User: The target is a phosphoserine phosphatase, or possibly one domain of it, from an unclassified Helicobacter.

Target sequence: MKLAVFDFDSTLMDGETIDLLALANHSEAEVSQITKEAMAGKLDFHDSLKRRVATLKGMPLEKVYAVCNHLHYNFGAKELIAELKKRDYKVVVFSGGFDEGVSAGQKVLGYDMYFSNTLHRKDNVLTGEVGGEMMFAYSKGRMLEKLQILLNATYQTTIVIGDGANDVSMFDYAEKKVAFCANAVLKEAANIIIDEKNLMLIKEYLD

Starting minibinder: MTRDEREIARLVKRIFAKVARDDDDDDDDDRRRRRRELRGLQRRIARLLNNPDNRHAIREVLIYELRQ

Predicted complex (target, then binder):
């Protein structure tokens, strides 16, 4: 089985879903401060995610969907996924973000499956809590191993594409390790580096 | 649950059970048989995945198995 795994934010989608939600909720200054603390090494991925989502407490669910249904995708995203499917890849998205954004992206981009986190709600309003399958820096690698077992995909038949430090955990499971407009941590571990915002540049590395 | 959803749950459980088995005491014929059975199960789940209607069910069952 050939398997392609993408990150969502800053890879398929142009931007960070949490930042777009924070802007719509007028929480962007609070989220920016938490991001600064995480980049300074004061917060791990899990704690940073929980604290950033906590700033969304009280956001109407209708507004969450409005943001997520108007996301912008990077140039070549839909075309690359169509090419992967034509080459008999199963295309999967692993996101430390949210089902609400990634499910909307699936309708536009056509990937086969996704795994992410869920924004908790009560009475159609966000509670500020989050849970799910991508809560930790290691979550993507653990899910990739399980998915490979399930589908009989191998290190040699797997390509992974991401931009951030929480994508590093997948690289032990994939022969093709793509850093797409990525930070230094991911680039140091990658063997394919794309520094132009054009996902079709990945096509030459398929198969 | 639908018929396909029940089949998906059974296949996923069987797949992970076969991978988790300690085989230090197994002979080479037992290992080869187990690998053939595993690949058979994996092909069945891959065929079910080709139907978009089964993707949500496969996702949910895999999430359950990850939490075990």
């Amino acid at each position: 089985m050939k398997l392609a795994v993408f990150d969502f934010d800053s890879t398929l989608m142009d931007g960070e879903t949490i930042d777009l939600l924070a802007l719509a909720n007028h929480s962007e200054a609070e989220v920016s401060q938490i991001t600064k603390e995480a980049m300074a090494g004061k917060l791990d991925f899990h704690d940073s995610l929980k604290r950033r989502v906590a700033t969304l407490k009280g956001m109407p669910l209708e507004k969450v969907y409005a943001v997520c249904n108007h996301l912008h995708y990077n140039f070549g995203a839909k075309e690359l996924i169509a090419e992967l499917k034509k080459r008999d890849y199963k295309v999967v998205v692993f996101s430390g973000g949210f089902d609400e954004g990634v499910s909307a992206g699936q309708k536009v981009l056509g990937y086969d499956m996704y795994f992410s986190n869920t924004l908790h709600r009560k009475d159609n309003v966000l509670t500020g809590e989050v849970g799910g399958e991508m809560m930790f820096a290691y979550s993507k690698g653990r899910m990739l191993e399980k998915l490979q077992i399930l589908l009989n995909a191998t290190y040699q038949t797997t390509i992974v594409i991401g931009d951030g430090a929480n994508d590093v955990s997948m690289f032990d499971y994939a022969e093709k390790k793509v850093a797409f407009c990525a930070n230094a941590v991911l680039k140091e571990a990658a063997n394919i580096i794309i520094d132009e915002k054009n996902l079709m540049l990945i096509k030459e590395y398929l198969d | 649950m639908t018929r396909d959803e029940r089949e998906i749950a059974r296949l996923v459980k069987r797949i992970f059970a076969k991978v988790a088995r300690d085989d230090d005491d197994d002979d080479d014929d037992d290992r080869r048989r187990r690998r053939r059975e595993l690949r058979g199960l994996q092909r069945r789940i891959a065929r079910l995945l080709n139907n978009p209607d089964n993707r949500h069910a496969i996702r949910e069952v895999l999430i359950y198995e990850l939490r075990q």

How does this design sit on the target?

Advisor: Three binder helices share the interface. From the first, V12, I15, F16 and V19 gather around target I149 and L150. In the second, Q42 hydrogen-bonds to the backbone of target I149, while I45 and L49 add nonpolar contacts. The third lays L62, I63 and L66 across the surface around target F115 and M143, and its R55, R59 and R67 form salt bridges with target D112, D99 and E133, respectively. All structures and effects on binding here are computed, with no measurement behind them. Each candidate is compared with the reference, the best design up to that point.

User: What does I15->M do?

Advisor: Predicted affinity falls sharply. Methionine touches target I149 and L150 just as isoleucine does, though binder L49 loses target L151. The contacts hardly explain so large a drop, but a flexible, unbranched chain may fit here less snugly.

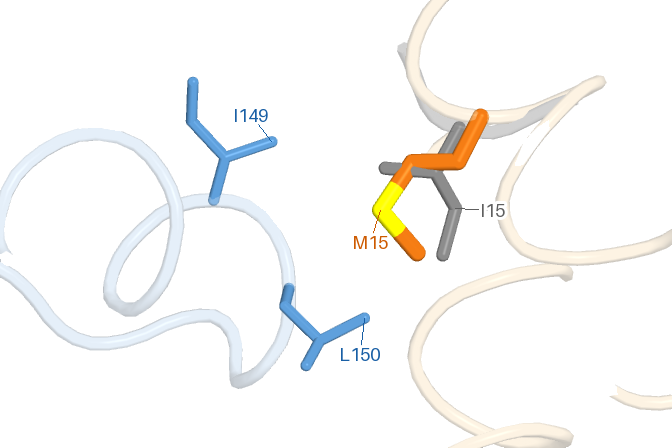
I15->M beside target I149 and L150, with the old side chain gray, the new one orange and target residues blue. In every panel, a dashed line is a polar contact in that particular model; the discussion ignores those that don't recur across predictions.

User: And V12->M + Q42->H + A46->L?

Advisor: That candidate ranks lower. Binder M12 still meets target L150, H42 keeps the hydrogen bond to the backbone of target I149, and L46 rests against target M1, which alanine only grazes. Nothing in these contacts accounts for the decline, and no single replacement can be blamed.

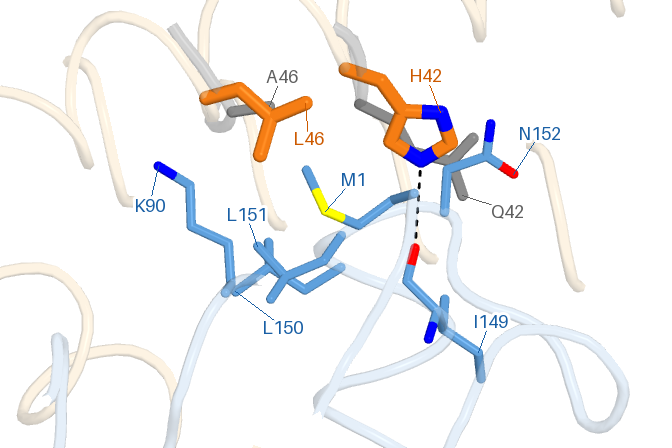
Q42->H + A46->L near target M1, K90, I149 and N152.

User: How about F16->R + R59->K + I63->V?

Advisor: It is inferior by the score. Binder K59 and V63 keep their predecessors' partners, but R16 gives up the phenylalanine's packing on target K146, I149 and L150. Binder I15, L49 and L62 also shed contacts. Losing the aromatic ring is a plausible cause, though it is not isolated.

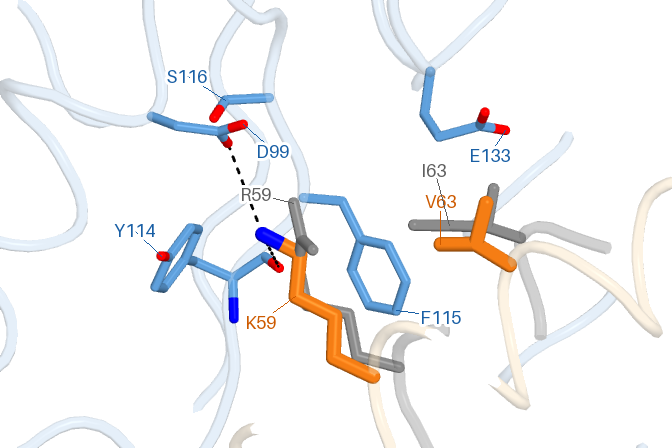
R59->K + I63->V with target D99, Y114, F115 and E133.

User: What about R59->K alone?

Advisor: Predicted affinity rises, and this candidate becomes the reference. Lysine keeps the hydrogen bond to the backbone of target Y114 and the contact with F115, while the packing on Y114 and the salt bridge to D99 disappear. That bridge therefore seems dispensable, although the contacts do not explain the gain. The previous candidate's decline probably comes from its other replacements.

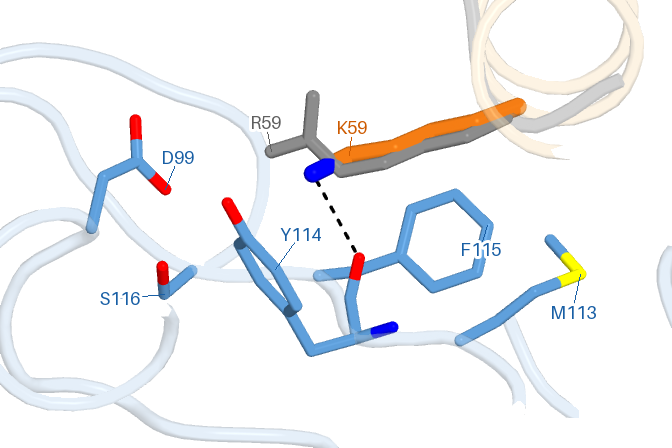
R59->K next to target D99, Y114 and F115.

User: With K59 in place, what happens with R55->N?

Advisor: It is predicted to diminish binding. Arginine lies against target D112 and forms a salt bridge with it, whereas the short, neutral asparagine only hydrogen-bonds to that residue's backbone. Binder I58 and L66 gain contacts with target M113 and K146, respectively, but these apparently cannot make up for the charge pair.

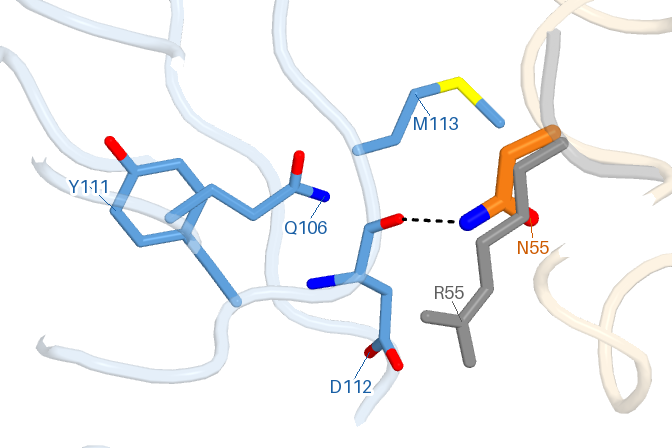
R55->N among target Q106, Y111, D112 and M113.

User: How does I15->G + I45->V + L66->M fare?

Advisor: It ranks far lower. Glycine leaves binder position 15 with no side chain to cover target I149 and L150, and binder V19 and L49 lose contacts too. Binder V45 still reaches target L150, and M66 adds target K146. Given the methionine result at position 15, glycine is the likeliest culprit, though the others may contribute.

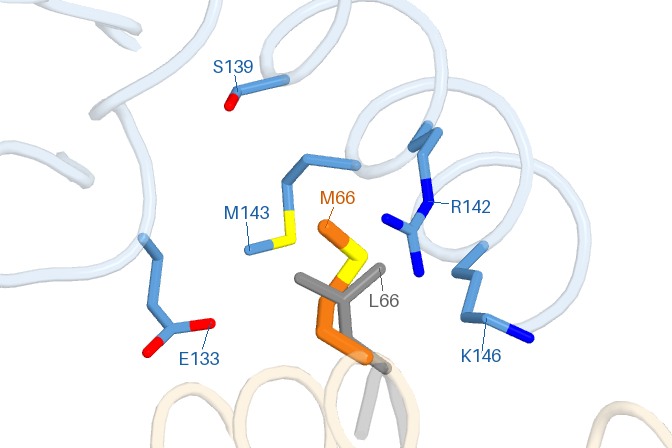
L66->M alongside target R142, M143 and K146.

User: What is the effect of I63->L?

Advisor: By the score, it is inferior. Both isomers touch target F115 and E133, and binder L66 even picks up target K146. The contacts leave this unexplained, but isoleucine's particular shape may suit the spot better.

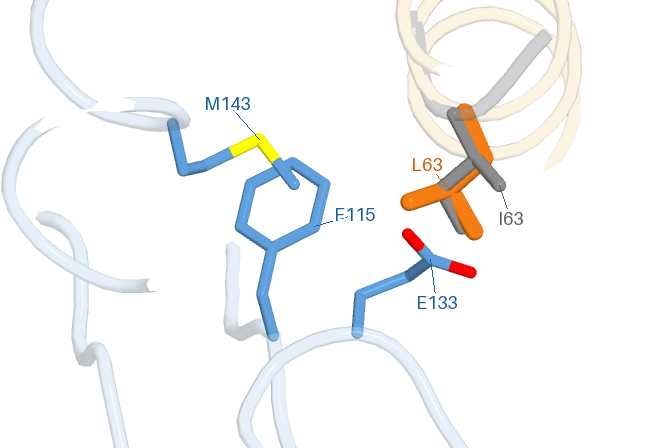
I63->L with target F115, E133 and M143.

User: And A46->Y?

Advisor: Predicted affinity falls. Alanine only brushes target M1 and K90, while tyrosine leans on both and hydrogen-bonds to the backbone of target D88. The added contacts bring no reward, perhaps because bulk is awkward here, which would also fit the earlier candidate containing L46.

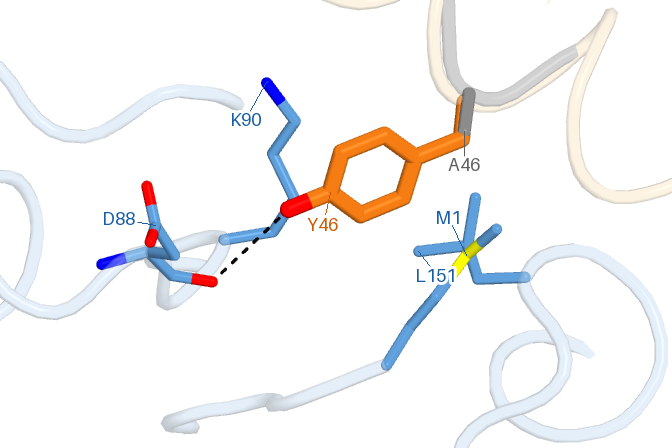
A46->Y near target M1, D88 and K90.

User: What comes of I15->T?

Advisor: The replacement is predicted to be severely damaging. Threonine branches like isoleucine but is smaller and polar, and it scarcely reaches target I149 and L150. Binder L62 also loses target L150. Together with the methionine and glycine candidates, this suggests that the site needs both nonpolar bulk and the appropriate shape.

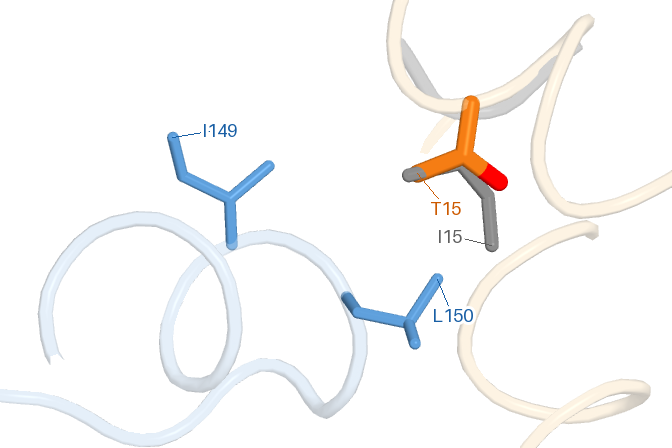
I15->T facing target I149 and L150.

User: How does L62->A compare?

Advisor: Predicted affinity drops steeply. Leucine nestles among target F115, M143, K146, L147 and L150, and alanine retains only F115. Binder I15 loses target L150 as well. The small methyl group probably leaves a gap in a largely hydrophobic pocket.

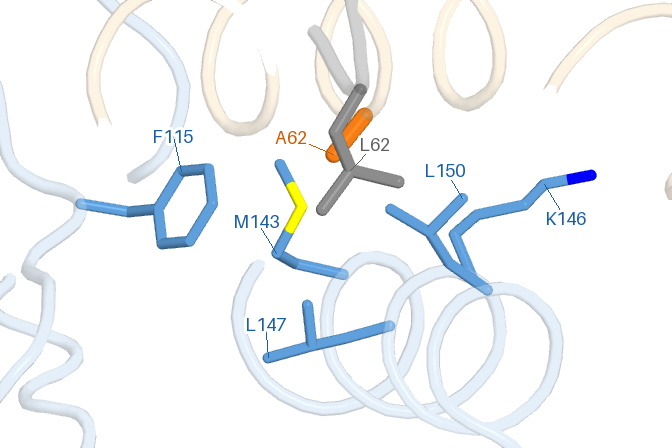
L62->A amid target F115, M143, K146, L147 and L150.

User: What about V19->M + I63->H + E65->D?

Advisor: This candidate is far inferior by the score. Binder M19 stays on target I149, and D65 loses a faint contact with target K146. Binder H63 leaves target F115, touching G132 and hydrogen-bonding to E133 instead. Meanwhile, binder K59 loses its hydrogen bond to target Y114, and L49 loses target K90 and L151. Trading nonpolar packing for a polar contact may be costly, but the replacements cannot be separated.

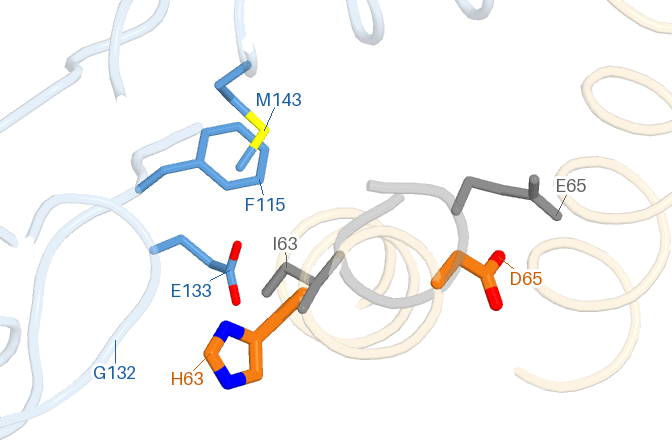
I63->H + E65->D near target F115, G132 and E133.

User: And L49->G?

Advisor: It ranks lower. Leucine rests on target K90, M113 and L151, and glycine holds none of them. The lost packing is the likely reason, and glycine may also loosen the second helix.

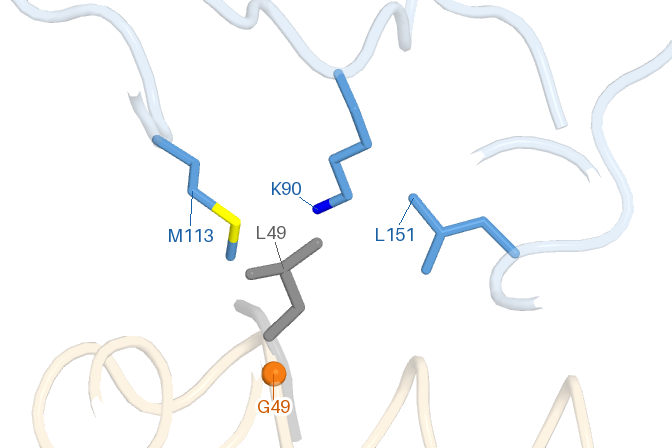
L49->G opposite target K90, M113 and L151.

User: What does R39->M + Q42->F + E65->I give?

Advisor: It is predicted to diminish binding greatly, and no reliable binding arrangement emerges, so the new contacts are unknown. In the reference, binder R39 and E65 only graze the target, while Q42 hydrogen-bonds to the backbone of target I149. A phenylalanine side chain cannot make that bond, which makes it a suspect.

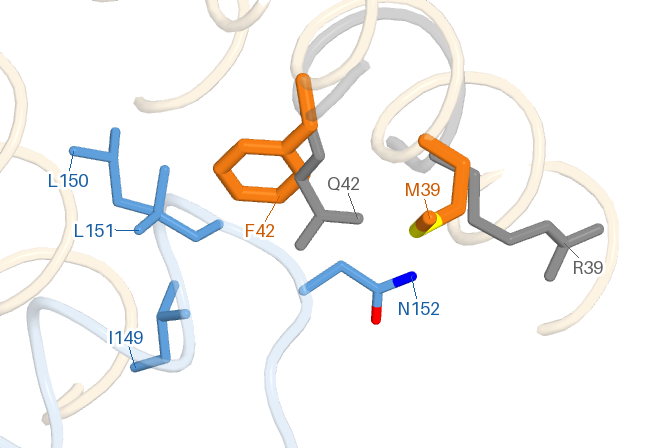
Q42->F + R39->M, laid onto the reference's pose, with target I149, L150, L151 and N152.

User: How about N50->D + L62->F + L66->I?

Advisor: The combination is predicted to be advantageous and becomes the reference. Binder D50 turns a hydrogen bond with target K90 into a salt bridge, and F62 sets a larger ring among the same pocket residues as leucine. Binder I66 keeps target M143 and exchanges R142 for K146. The backbone of binder A46 gains a hydrogen bond to target K90, while binder L49 loses target L151. Charge pairing and a fuller pocket could both help, but no replacement can be credited alone.

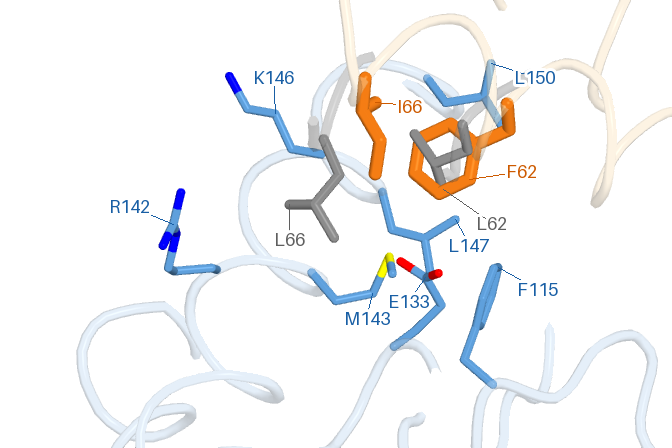
L62->F + L66->I with target F115, R142, M143, K146, L147 and L150.

User: On that reference, which carries K59, D50, F62 and I66, what does Q42->F do?

Advisor: Predicted affinity falls a long way. The ring still touches target N152, but the hydrogen bond to the backbone of target I149 is gone. Binder I15 and I45 lose target I149 and L150, respectively, and binder A46 loses its bond to target K90. Glutamine seems to help seat the neighboring residues. Its hydrogen bond may not be the whole story, since the earlier candidate with H42 keeps that bond and still ranks lower, albeit with other replacements present.

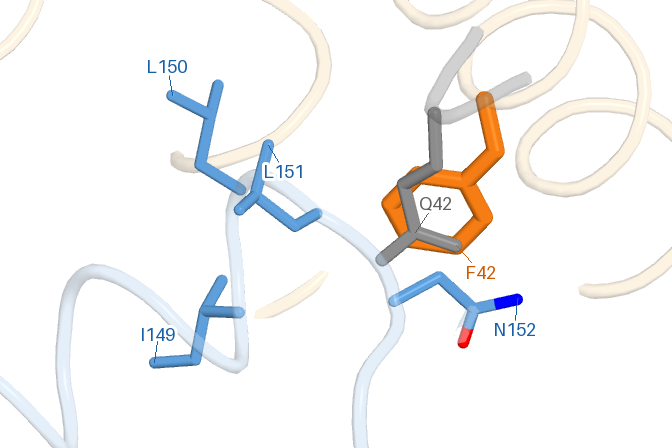
Q42->F beside target I149, L150, L151 and N152.

User: And F16->S + Q42->V + L49->R?

Advisor: It ranks much lower, and the prediction finds no dependable placement on the target. Serine removes the ring that covers target I149 and L150, valine has no side-chain hydrogen-bond donor, and arginine puts positive charge where leucine meets target K90. Any of these could hurt, but without a trustworthy structure that remains inference.

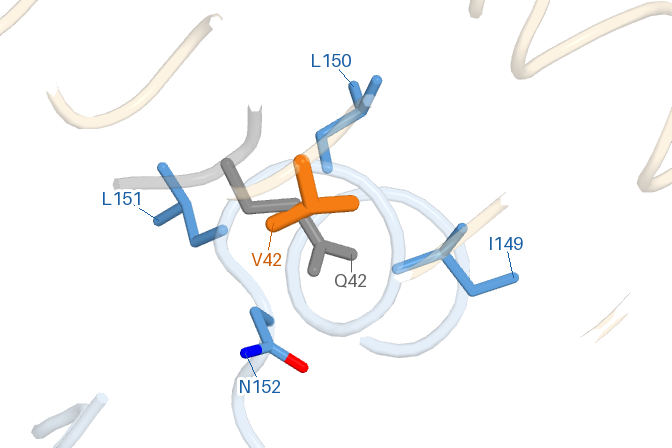
Q42->V with target I149, L150, L151 and N152.

User: What happens with V12->T?

Advisor: It is predicted to be tolerated, ranking about the same, so the reference keeps valine. Threonine has a similar shape and still touches target L150. Binder L49 regains target L151, while binder A46 and R55 lose hydrogen bonds to target K90 and D112, respectively. Position 12 appears to accept some polarity.

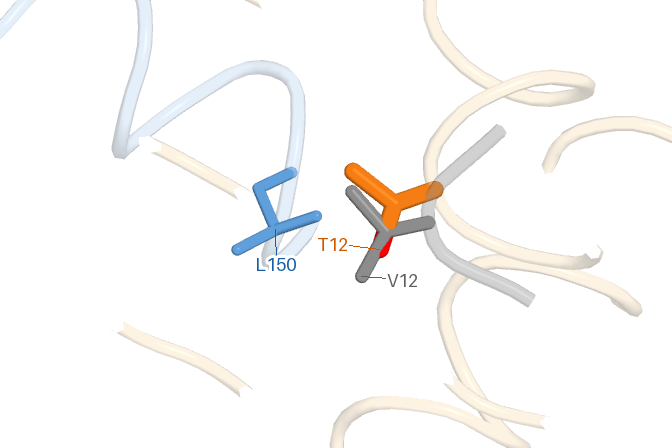
V12->T against target L150.

User: Which design comes out best overall?

Advisor: The one carrying N50->D + R59->K + L62->F + L66->I. It ranks far higher than the start, and its interface is predicted with confidence.

Final sequence: MTRDEREIARLVKRIFAKVARDDDDDDDDDRRRRRRELRGLQRRIARLLDNPDNRHAIKEVFIYEIRQ

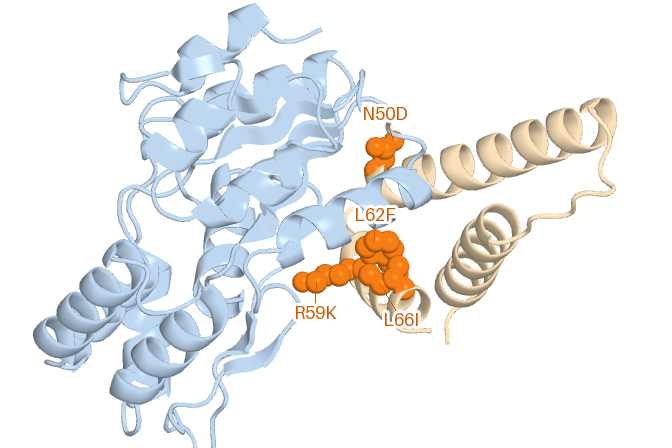
The final complex, with the target pale blue, the binder pale orange and the side chains that differ from the start as orange spheres.

User: What does this target want from a binder?

Advisor: The predictions favor well-fitted nonpolar side chains around target I149, L150 and F115. On the binder, that means isoleucine at 15 and a large hydrophobic residue at 62, where phenylalanine belongs to the best combination. Leucine at 49 and isoleucine at 63 support them, and F16 probably does too, although it is never replaced alone.

Around that core, the predictions favor binder Q42 for the backbone of target I149, R55 for target D112, and lysine over arginine at 59, beside the backbone of target Y114. Binder D50, paired with target K90, and I66 are supported only as part of their combination with F62.

The predictions argue against shrinking binder positions 15, 49 or 62, putting phenylalanine at 42, replacing R55 with a short neutral residue, or adding bulk at 46. Even conservative swaps at 15 and 63 rank lower, so a similar side chain with the same neighbors is no guarantee of equal predicted binding.